User: The target is ribosomal silencing factor RsfS from Micrococcaceae: MAITELVLSELRTAASAAADKLATNIVGLDVGERLGITDAFLVCSAPSERQIGAIVDEVERQLKEQHDSSPLRREGRGSGTWVLLDYGHMVVHVQHEEERAVYGLDRLYADVAKVDLQLPAEQ

The starting nanobody, numbered sequentially along its chain, is: QVQLQESGGGLVQAGGSLRLSCAASGSINKYFILTWYRQAPGKQREWVATMRGASDLDYASSVEGRFTLSRDNAKNTVYLQMNSLKPEDTAVYYCNLFYLTRHYWGQGTQVTVSS

The two are predicted to dock like this:
């Protein structure tokens, strides 16, 4: 019911990769009990489409290198303002700051637990 | 599988009102985000308003006080009531639903406000 150690490890890898490319407001949401189709969301934001692309590339690279994990589905890569990487057990959202504010996934899921991502204080 | 049907667009004189509808098929729990966008010819798509679940509403400053979101749970339909319409509101209006890790888009409905 709670996210597994394997999912947690992959979330932390994705969060660290996002932080390496200066993503902001990096949040993990334990959504599995509410949604049933995935265990967790990772949500982060950036101020430009170029930086969103860099974050997405780095997340995919580190998950492949460290966990041999690749997305089952990608959305929004062409648009550049919200990229969604669906890994099955987790979904990574990389959003432009304006999209983050409009959609407010954190607010929608305010009733779920936040995941301890163990990010360094200086990102 | 969710499908969206937009309706309610049309031609109206400045100062008038229209009510747009976005109807969703299937059963949808409270973890949804429904967003109205609009796009005028030659311009980028513009955010208009967002409903997060049934009660968390946000509006773009250009429409706040004039546009109102509401929902009819029995019909699985979100409405955008547009009052005090201006020629600048002329656009194709799109609804977007984010639900269960997926985006759904309607095909758009034209709103034309004549002066």
């Amino acid at each position: 019911m709670a996210i597994t150690e394997l999912v947690l490890s992959e979330l932390r890898t994705a969060a660290s990769a996002a932080a390496d490319k200066l993503a902001t407001n990096i949040v993990g949401l334990d959504v599995g009990e509410r949604l049933g189709i995935t265990d967790a969301f990772l949500v982060c934001s950036a101020p430009s489409e170029r930086q969103i692309g860099a974050i997405v590339d780095e997340v995919e690279r580190q998950l492949k290198e460290q966990h041999d994990s690749s997305p089952l589905r990608r959305e929004g890569r062409g648009s550049g303002t919200w990229v969604l990487l669906d890994y099955g057990h987790m979904v990574v959202h990389v959003q432009h700051e304006e999209e983050r504010a409009v959609y407010g996934l954190d607010r929608l899921y305010a009733d779920v637990a936040k995941v301890d991502l163990q990010l360094p204080a200086e990102q | 599988q969710v499908q969206l049907q937009e309706s309610g667009g049309g031609l109206v004189q400045a100062g008038g009102s229209l009510r747009l509808s976005c109807a969703a098929s299937g059963s949808i729990n409270k973890y949804f985000i429904l967003t109205w966008y609009r796009q005028a010819p030659g311009k980028q798509r513009e955010w208009v308003a967002t409903m997060r679940g049934a009660s968390d509403l946000d509006y773009a400053s250009s429409v706040e006080g004039r546009f109102t979101l509401s929902r009819d749970n029995a019909k699985n339909t979100v409405y955008l009531q547009m009052n005090s319409l201006k020629p600048e509101d002329t656009a194709v209006y799109y609804c977007n639903l984010f639900y269960l890790t997926r985006h759904y888009w309607g095909q758009g409905t034209q709103v034309t406000v004549s002066s």

Every structure and effect on binding here is a computed prediction, not a measurement. What does R52->T in the binder's CDR2 do?

Expert: Predicted binding is far weaker, so the starting sequence remains the working design, which only an improvement replaces. R52 hydrogen-bonds to the backbone of target V102 and rests against G104. Threonine may be too short to reach, though this candidate cannot be placed reliably on the target.

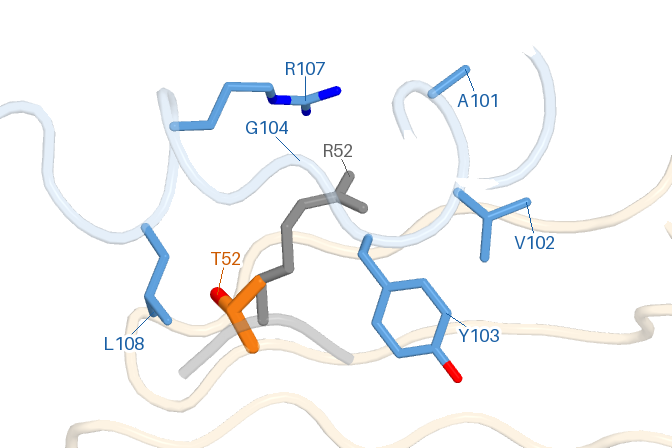
R52->T overlaid on the earlier pose near target V102 and G104, with the old side chain gray, the new one orange and target residues blue. Only one of the repeated predictions is pictured each time, with dashes for its possible hydrogen bonds; the discussion ignores those that don't recur across predictions.

User: What about Y31->D in CDR1?

Expert: Predicted affinity is higher, and D31 enters the working design. Tyrosine hydrogen-bonds to target R34 and D111, whereas aspartate forms a salt bridge with R34 and still touches L35. That charge pairing seems to outweigh the lost contacts, including binder K30's salt bridge to target D111.

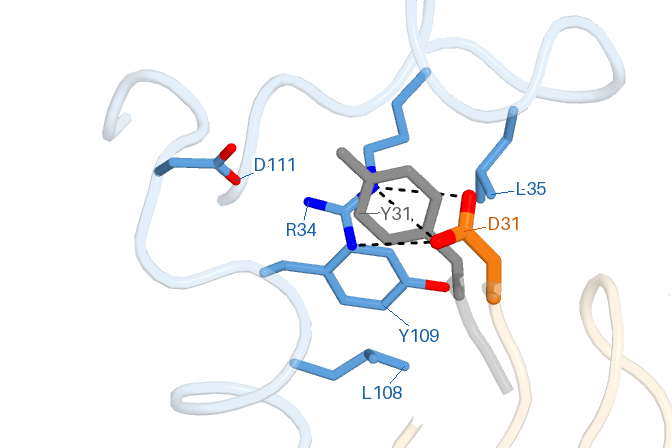
Y31->D beside target R34, L35 and D111.

User: And D31->F and T35->S in CDR1, with L100->I and R102->Y in CDR3?

Expert: The modelled interaction gets much weaker. The mutations remove the charges that pair with target R34 and E75, but with no dependable pose and four changes at once, the cause stays open.

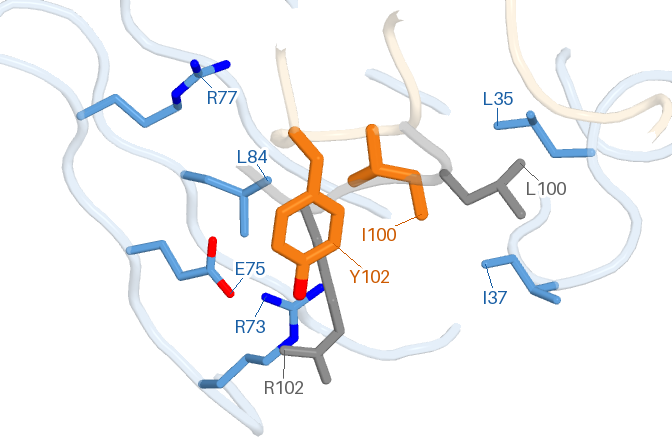
L100->I and R102->Y near target I37, R73 and E75.

User: How does I33->M in CDR1 fare?

Expert: It is predicted to weaken binding. Both side chains touch target Y103, L105 and L108, so their contacts don't explain it. Binder N96 stops leaning on target Y103, perhaps because methionine disturbs the local fit.

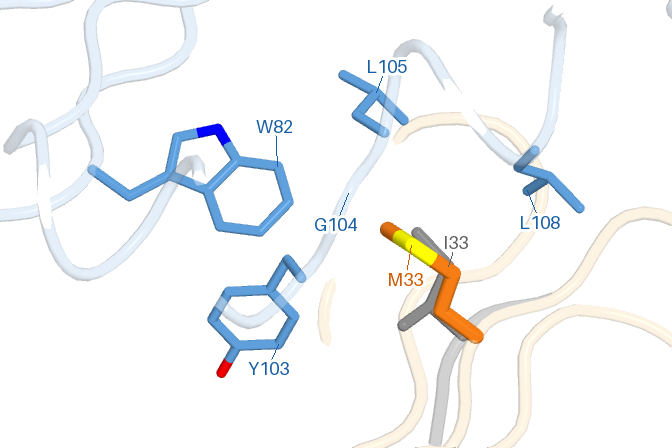
I33->M among target Y103, L105 and L108.

User: What happens with T101->S in CDR3?

Expert: The predicted effect is negative. Serine keeps the backbone hydrogen bond to target R73 but loses the side-chain one, along with contacts to target I37, F41 and V91. Threonine's methyl group probably helps fill that hydrophobic pocket.

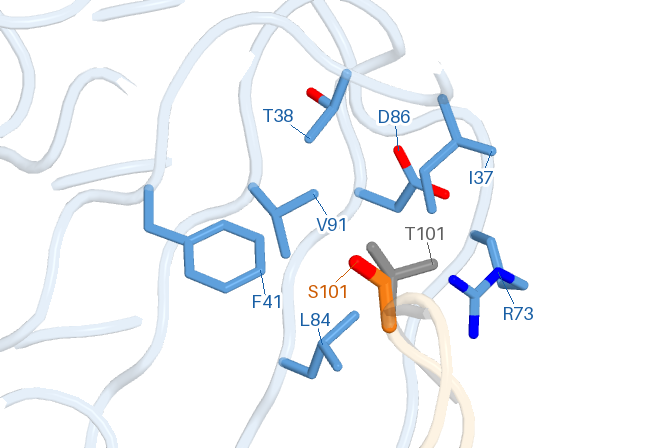
T101->S with target I37, F41, R73 and V91.

User: And F98->L, also in CDR3?

Expert: Predicted affinity is lower. Phenylalanine sits against target W82, L84, H93 and L105, while leucine reaches only W82 and L105. This patch appears to suit a flat aromatic ring.

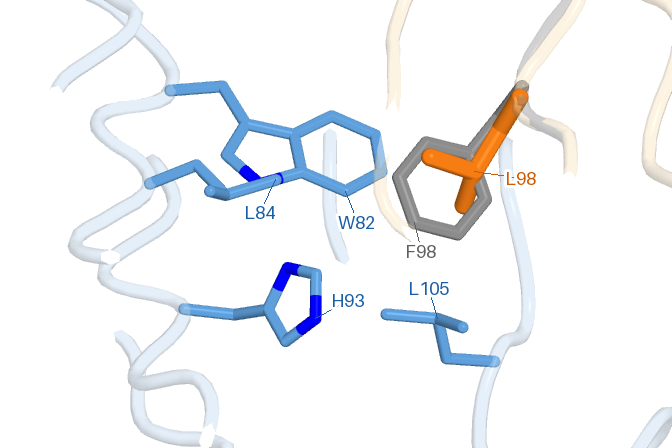
F98->L facing target W82, L84, H93 and L105.

User: What about I33->Q?

Expert: Predicted binding is far weaker, with no reliable placement. Isoleucine lies against target Y103, L105 and L108, a greasy surface where burying a polar amide is probably costly.

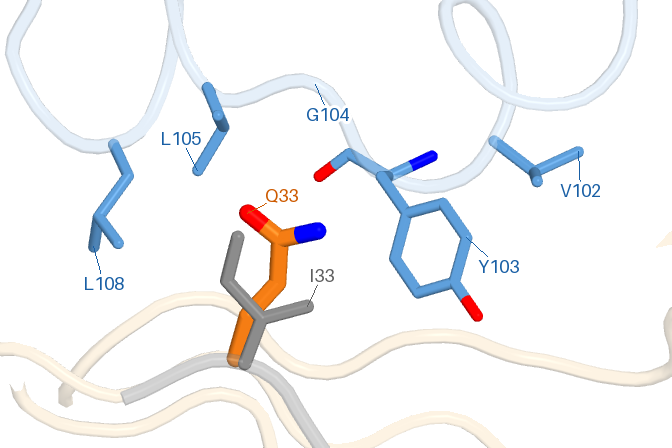
I33->Q near target Y103, L105 and L108.

User: What does H103->R in CDR3 do?

Expert: The modelled interaction gets stronger, and R103 joins D31 in the working design. Histidine touches target W82 and bonds to E75 through its own backbone. Arginine stays against W82, forms a salt bridge with E75 and hydrogen-bonds to the backbones of both, so its length and charge probably both help.

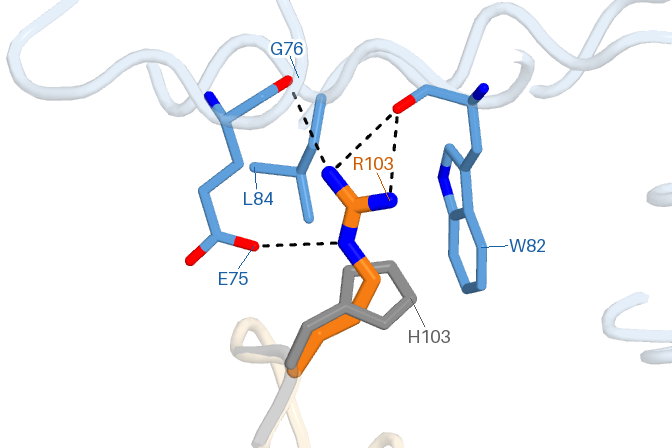
H103->R beside target E75 and W82.

User: How about F98->W?

Expert: Predicted affinity is lower. Tryptophan gives up target H93 and gains Y103, L108 and Y109, but binder framework residue Y37 loses its hydrogen bonds to target E99 and Y103. The larger ring may crowd its neighbours out of position.

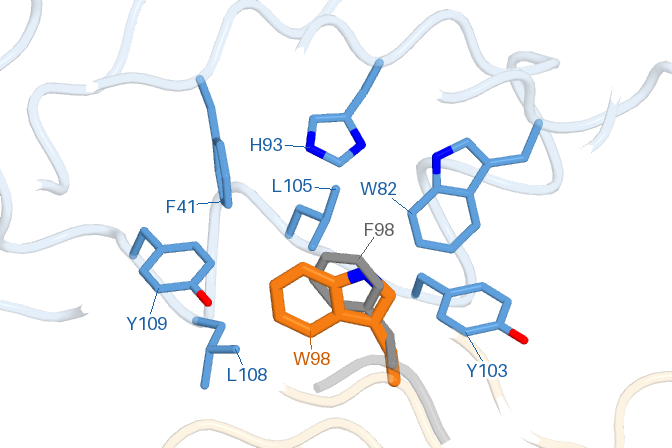
F98->W among target W82, H93, Y103 and L108.

User: And D31->Y, F98->L and R103->H together with A54->D in CDR2?

Expert: The predicted effect is strongly negative. The salt bridges to target R34 and E75 disappear, and leucine touches only target W82. Binder position 54 makes no lasting contact either way. The losses plausibly add up, though their shares are unknown.

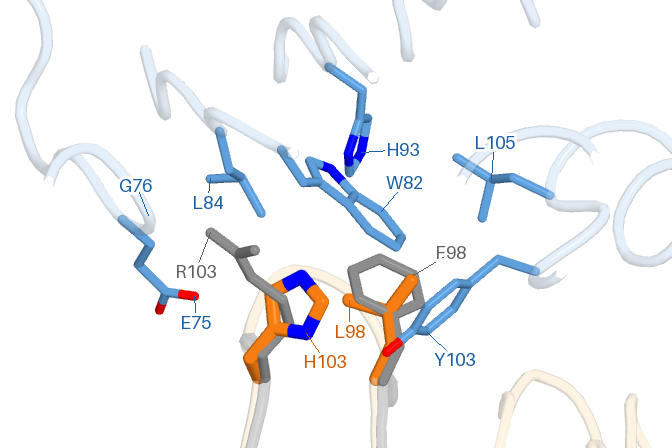
R103->H and F98->L near target E75, W82 and H93.

User: What does R102->H do?

Expert: Predicted binding is about the same, so R102 stays. Histidine still rests on target R73 and trades a like-charge pairing for a hydrogen bond. The contacts don't explain why that brings no gain.

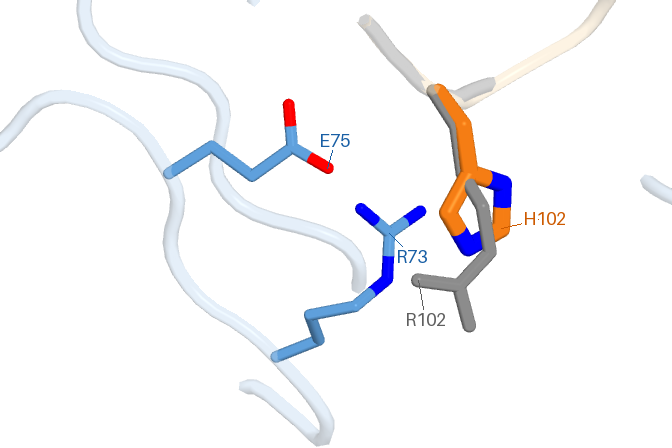
R102->H beside target R73 and E75.

User: What about R52->Q?

Expert: It is predicted to weaken binding greatly. In the working design, arginine hydrogen-bonds to the backbones of target A101, V102 and Y103, while glutamine bonds only to that of G104. Arginine's reach and multiple donors seem to matter more than any repulsion from nearby target R107.

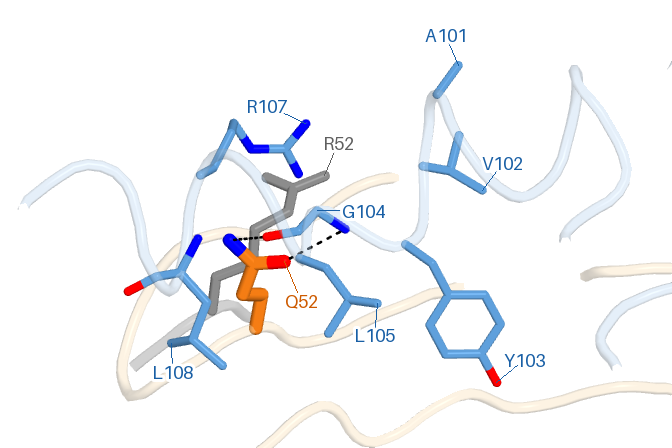
R52->Q along target A101, V102, Y103 and G104.

User: And N29->T in CDR1?

Expert: Predicted affinity is essentially unchanged, and the mutation is not kept. Neither side chain holds a consistent contact with the target.

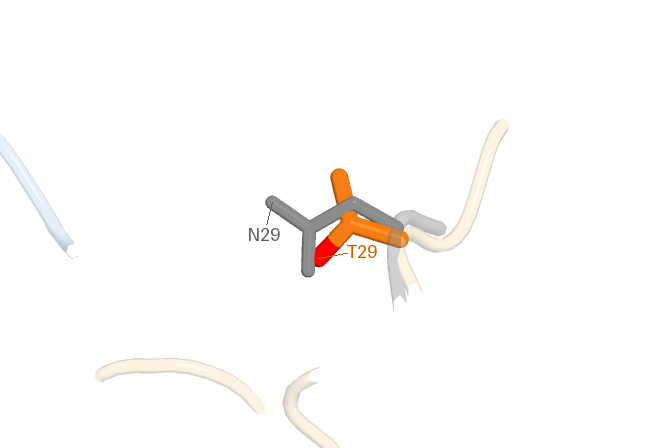
N29->T, with no target residue close enough to draw.

User: How does F98->S fare?

Expert: The modelled interaction gets much weaker. Serine keeps target W82 but loses F41, H93 and L105, probably leaving a hollow where the ring sits.

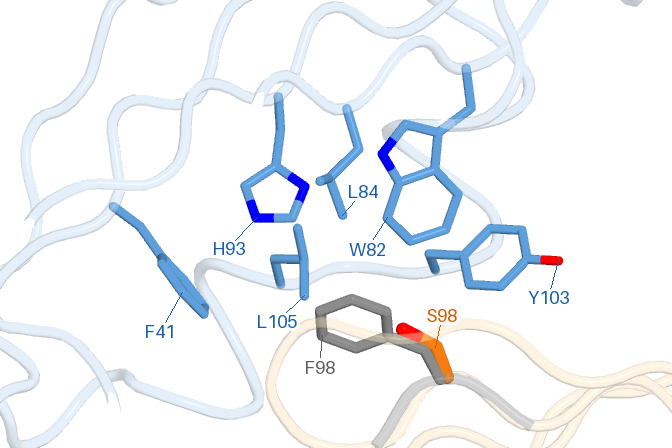
F98->S facing target F41, W82, H93 and L105.

User: What about N29->T, D31->Y, T101->I and R103->H together?

Expert: Predicted binding is far weaker. Tyrosine regains hydrogen bonds to target R34 and D111, but the salt bridges to R34 and E75 go, and isoleucine lacks threonine's side-chain bond to target R73. Undoing two earlier improvements is a likely cause, and isoleucine's own effect cannot be separated.

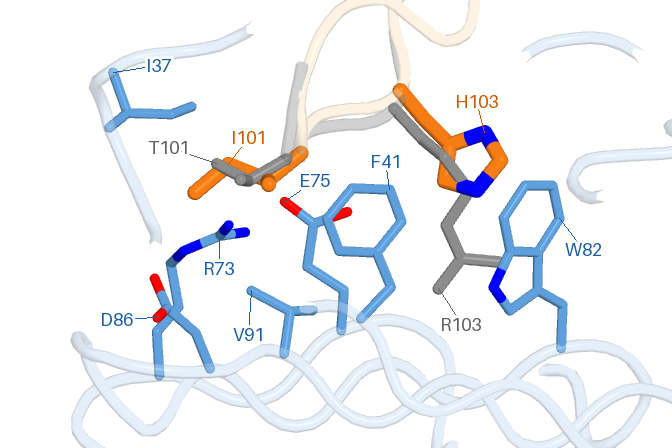
T101->I and R103->H near target I37, R73, E75 and W82.

User: And K30->R in CDR1 and G53->L in CDR2, with L100->I and R102->S?

Expert: Predicted affinity is much lower. R30 bonds to the backbone of target R34, L53 meets target L108, and I100 keeps the contact with target I37, while S102 only grazes target R73, where arginine rests. These contacts don't account for so large a drop.

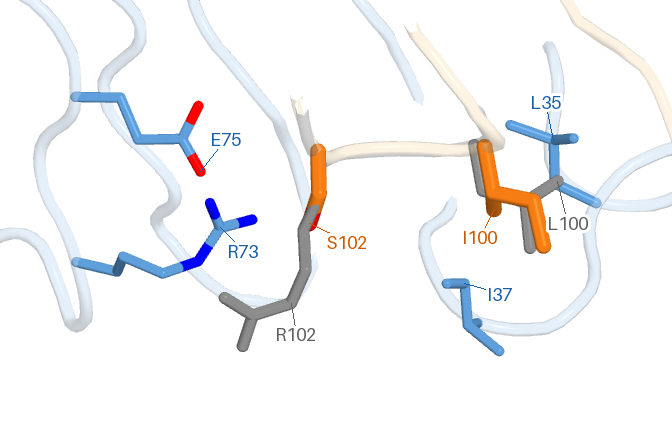
L100->I and R102->S near target I37, R73 and E75.

User: What does T101->E do?

Expert: The predicted effect is strongly negative. Glutamate loses target T38, V91 and the side-chain bond to R73, and brings a negative charge close to target D86. Repulsion in a largely hydrophobic pocket is the likely problem.

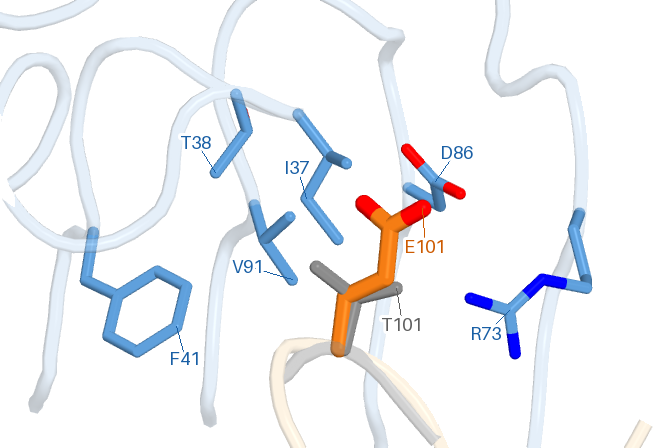
T101->E beside target I37, R73, D86 and V91.

User: How about I33->V, T35->G, F98->Y and R102->Q?

Expert: The modelled interaction stays about level, so the working design is unchanged. Valine keeps only target Y103, glycine loses its hold on that residue, and glutamine just brushes target R73. Tyrosine covers target W82, H93, Y103 and L105, which may preserve phenylalanine's role, though the mutations could offset one another.

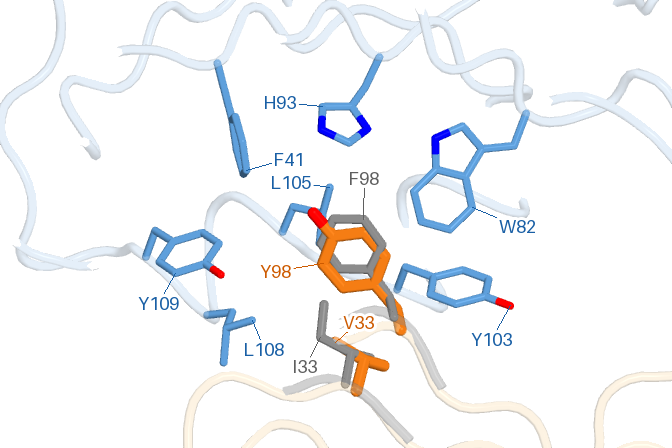
F98->Y and I33->V among target W82, H93, Y103 and L105.

User: And N29->T, F32->R and I33->V in CDR1, with T101->I?

Expert: This candidate is predicted to strengthen binding, and all four mutations are kept. I101 loses the side-chain bond to target R73 but retains the backbone one, and adds target F41 to I37, T38 and V91. V33 keeps target Y103 while losing L105 and L108, R32 skims target L108 as phenylalanine does, and T29 makes no lasting contact. Better filling of the pocket around I101 is plausible, but no single mutation can take the credit.

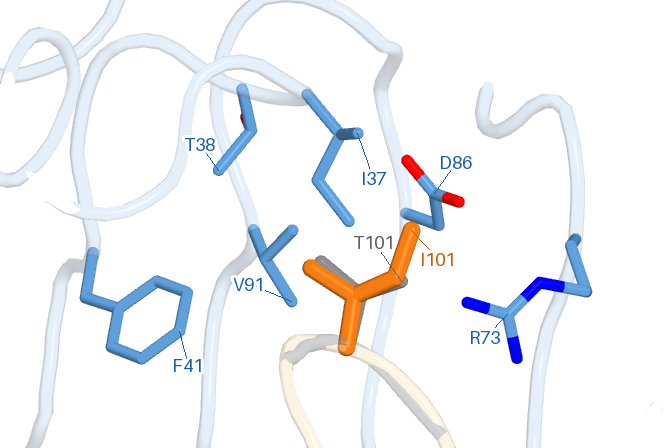
T101->I among target I37, T38, F41 and V91.

User: Which design is best overall, and what does this target want from a binder?

Expert: The best carries N29->T, Y31->D, F32->R, I33->V, T101->I and H103->R. Its predicted binding is far stronger than the starting nanobody's, and its interface is modelled with confidence: QVQLQESGGGLVQAGGSLRLSCAASGSITKDRVLTWYRQAPGKQREWVATMRGASDLDYASSVEGRFTLSRDNAKNTVYLQMNSLKPEDTAVYYCNLFYLIRRYWGQGTQVTVSS

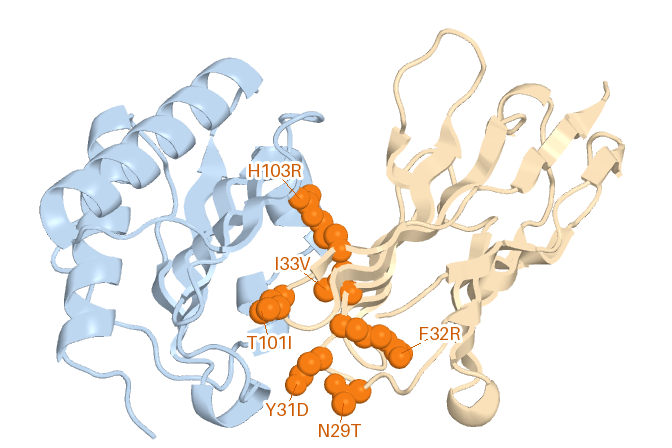
The final complex, with the target pale blue, the binder pale orange and side chains that differ from the start as orange spheres.

The predictions favor a hydrophobic centre flanked by charge pairs. Binder position 98 suits a phenylalanine-sized ring against target W82, H93 and L105. Position 33 suits isoleucine or, in combination, valine against target Y103, which also hydrogen-bonds to binder Y37 and N96. Position 101 suits a branched, uncharged side chain beside target I37, F41 and V91. Around these, binder D31 pairs with target R34, binder R103 with target E75 and binder D56 with target R107, while binder R52 holds the target backbone at V102.

On the binder, the predictions argue against shortening R52, placing glutamine or methionine at 33, shrinking F98 or enlarging it to tryptophan, and putting serine or glutamate at 101.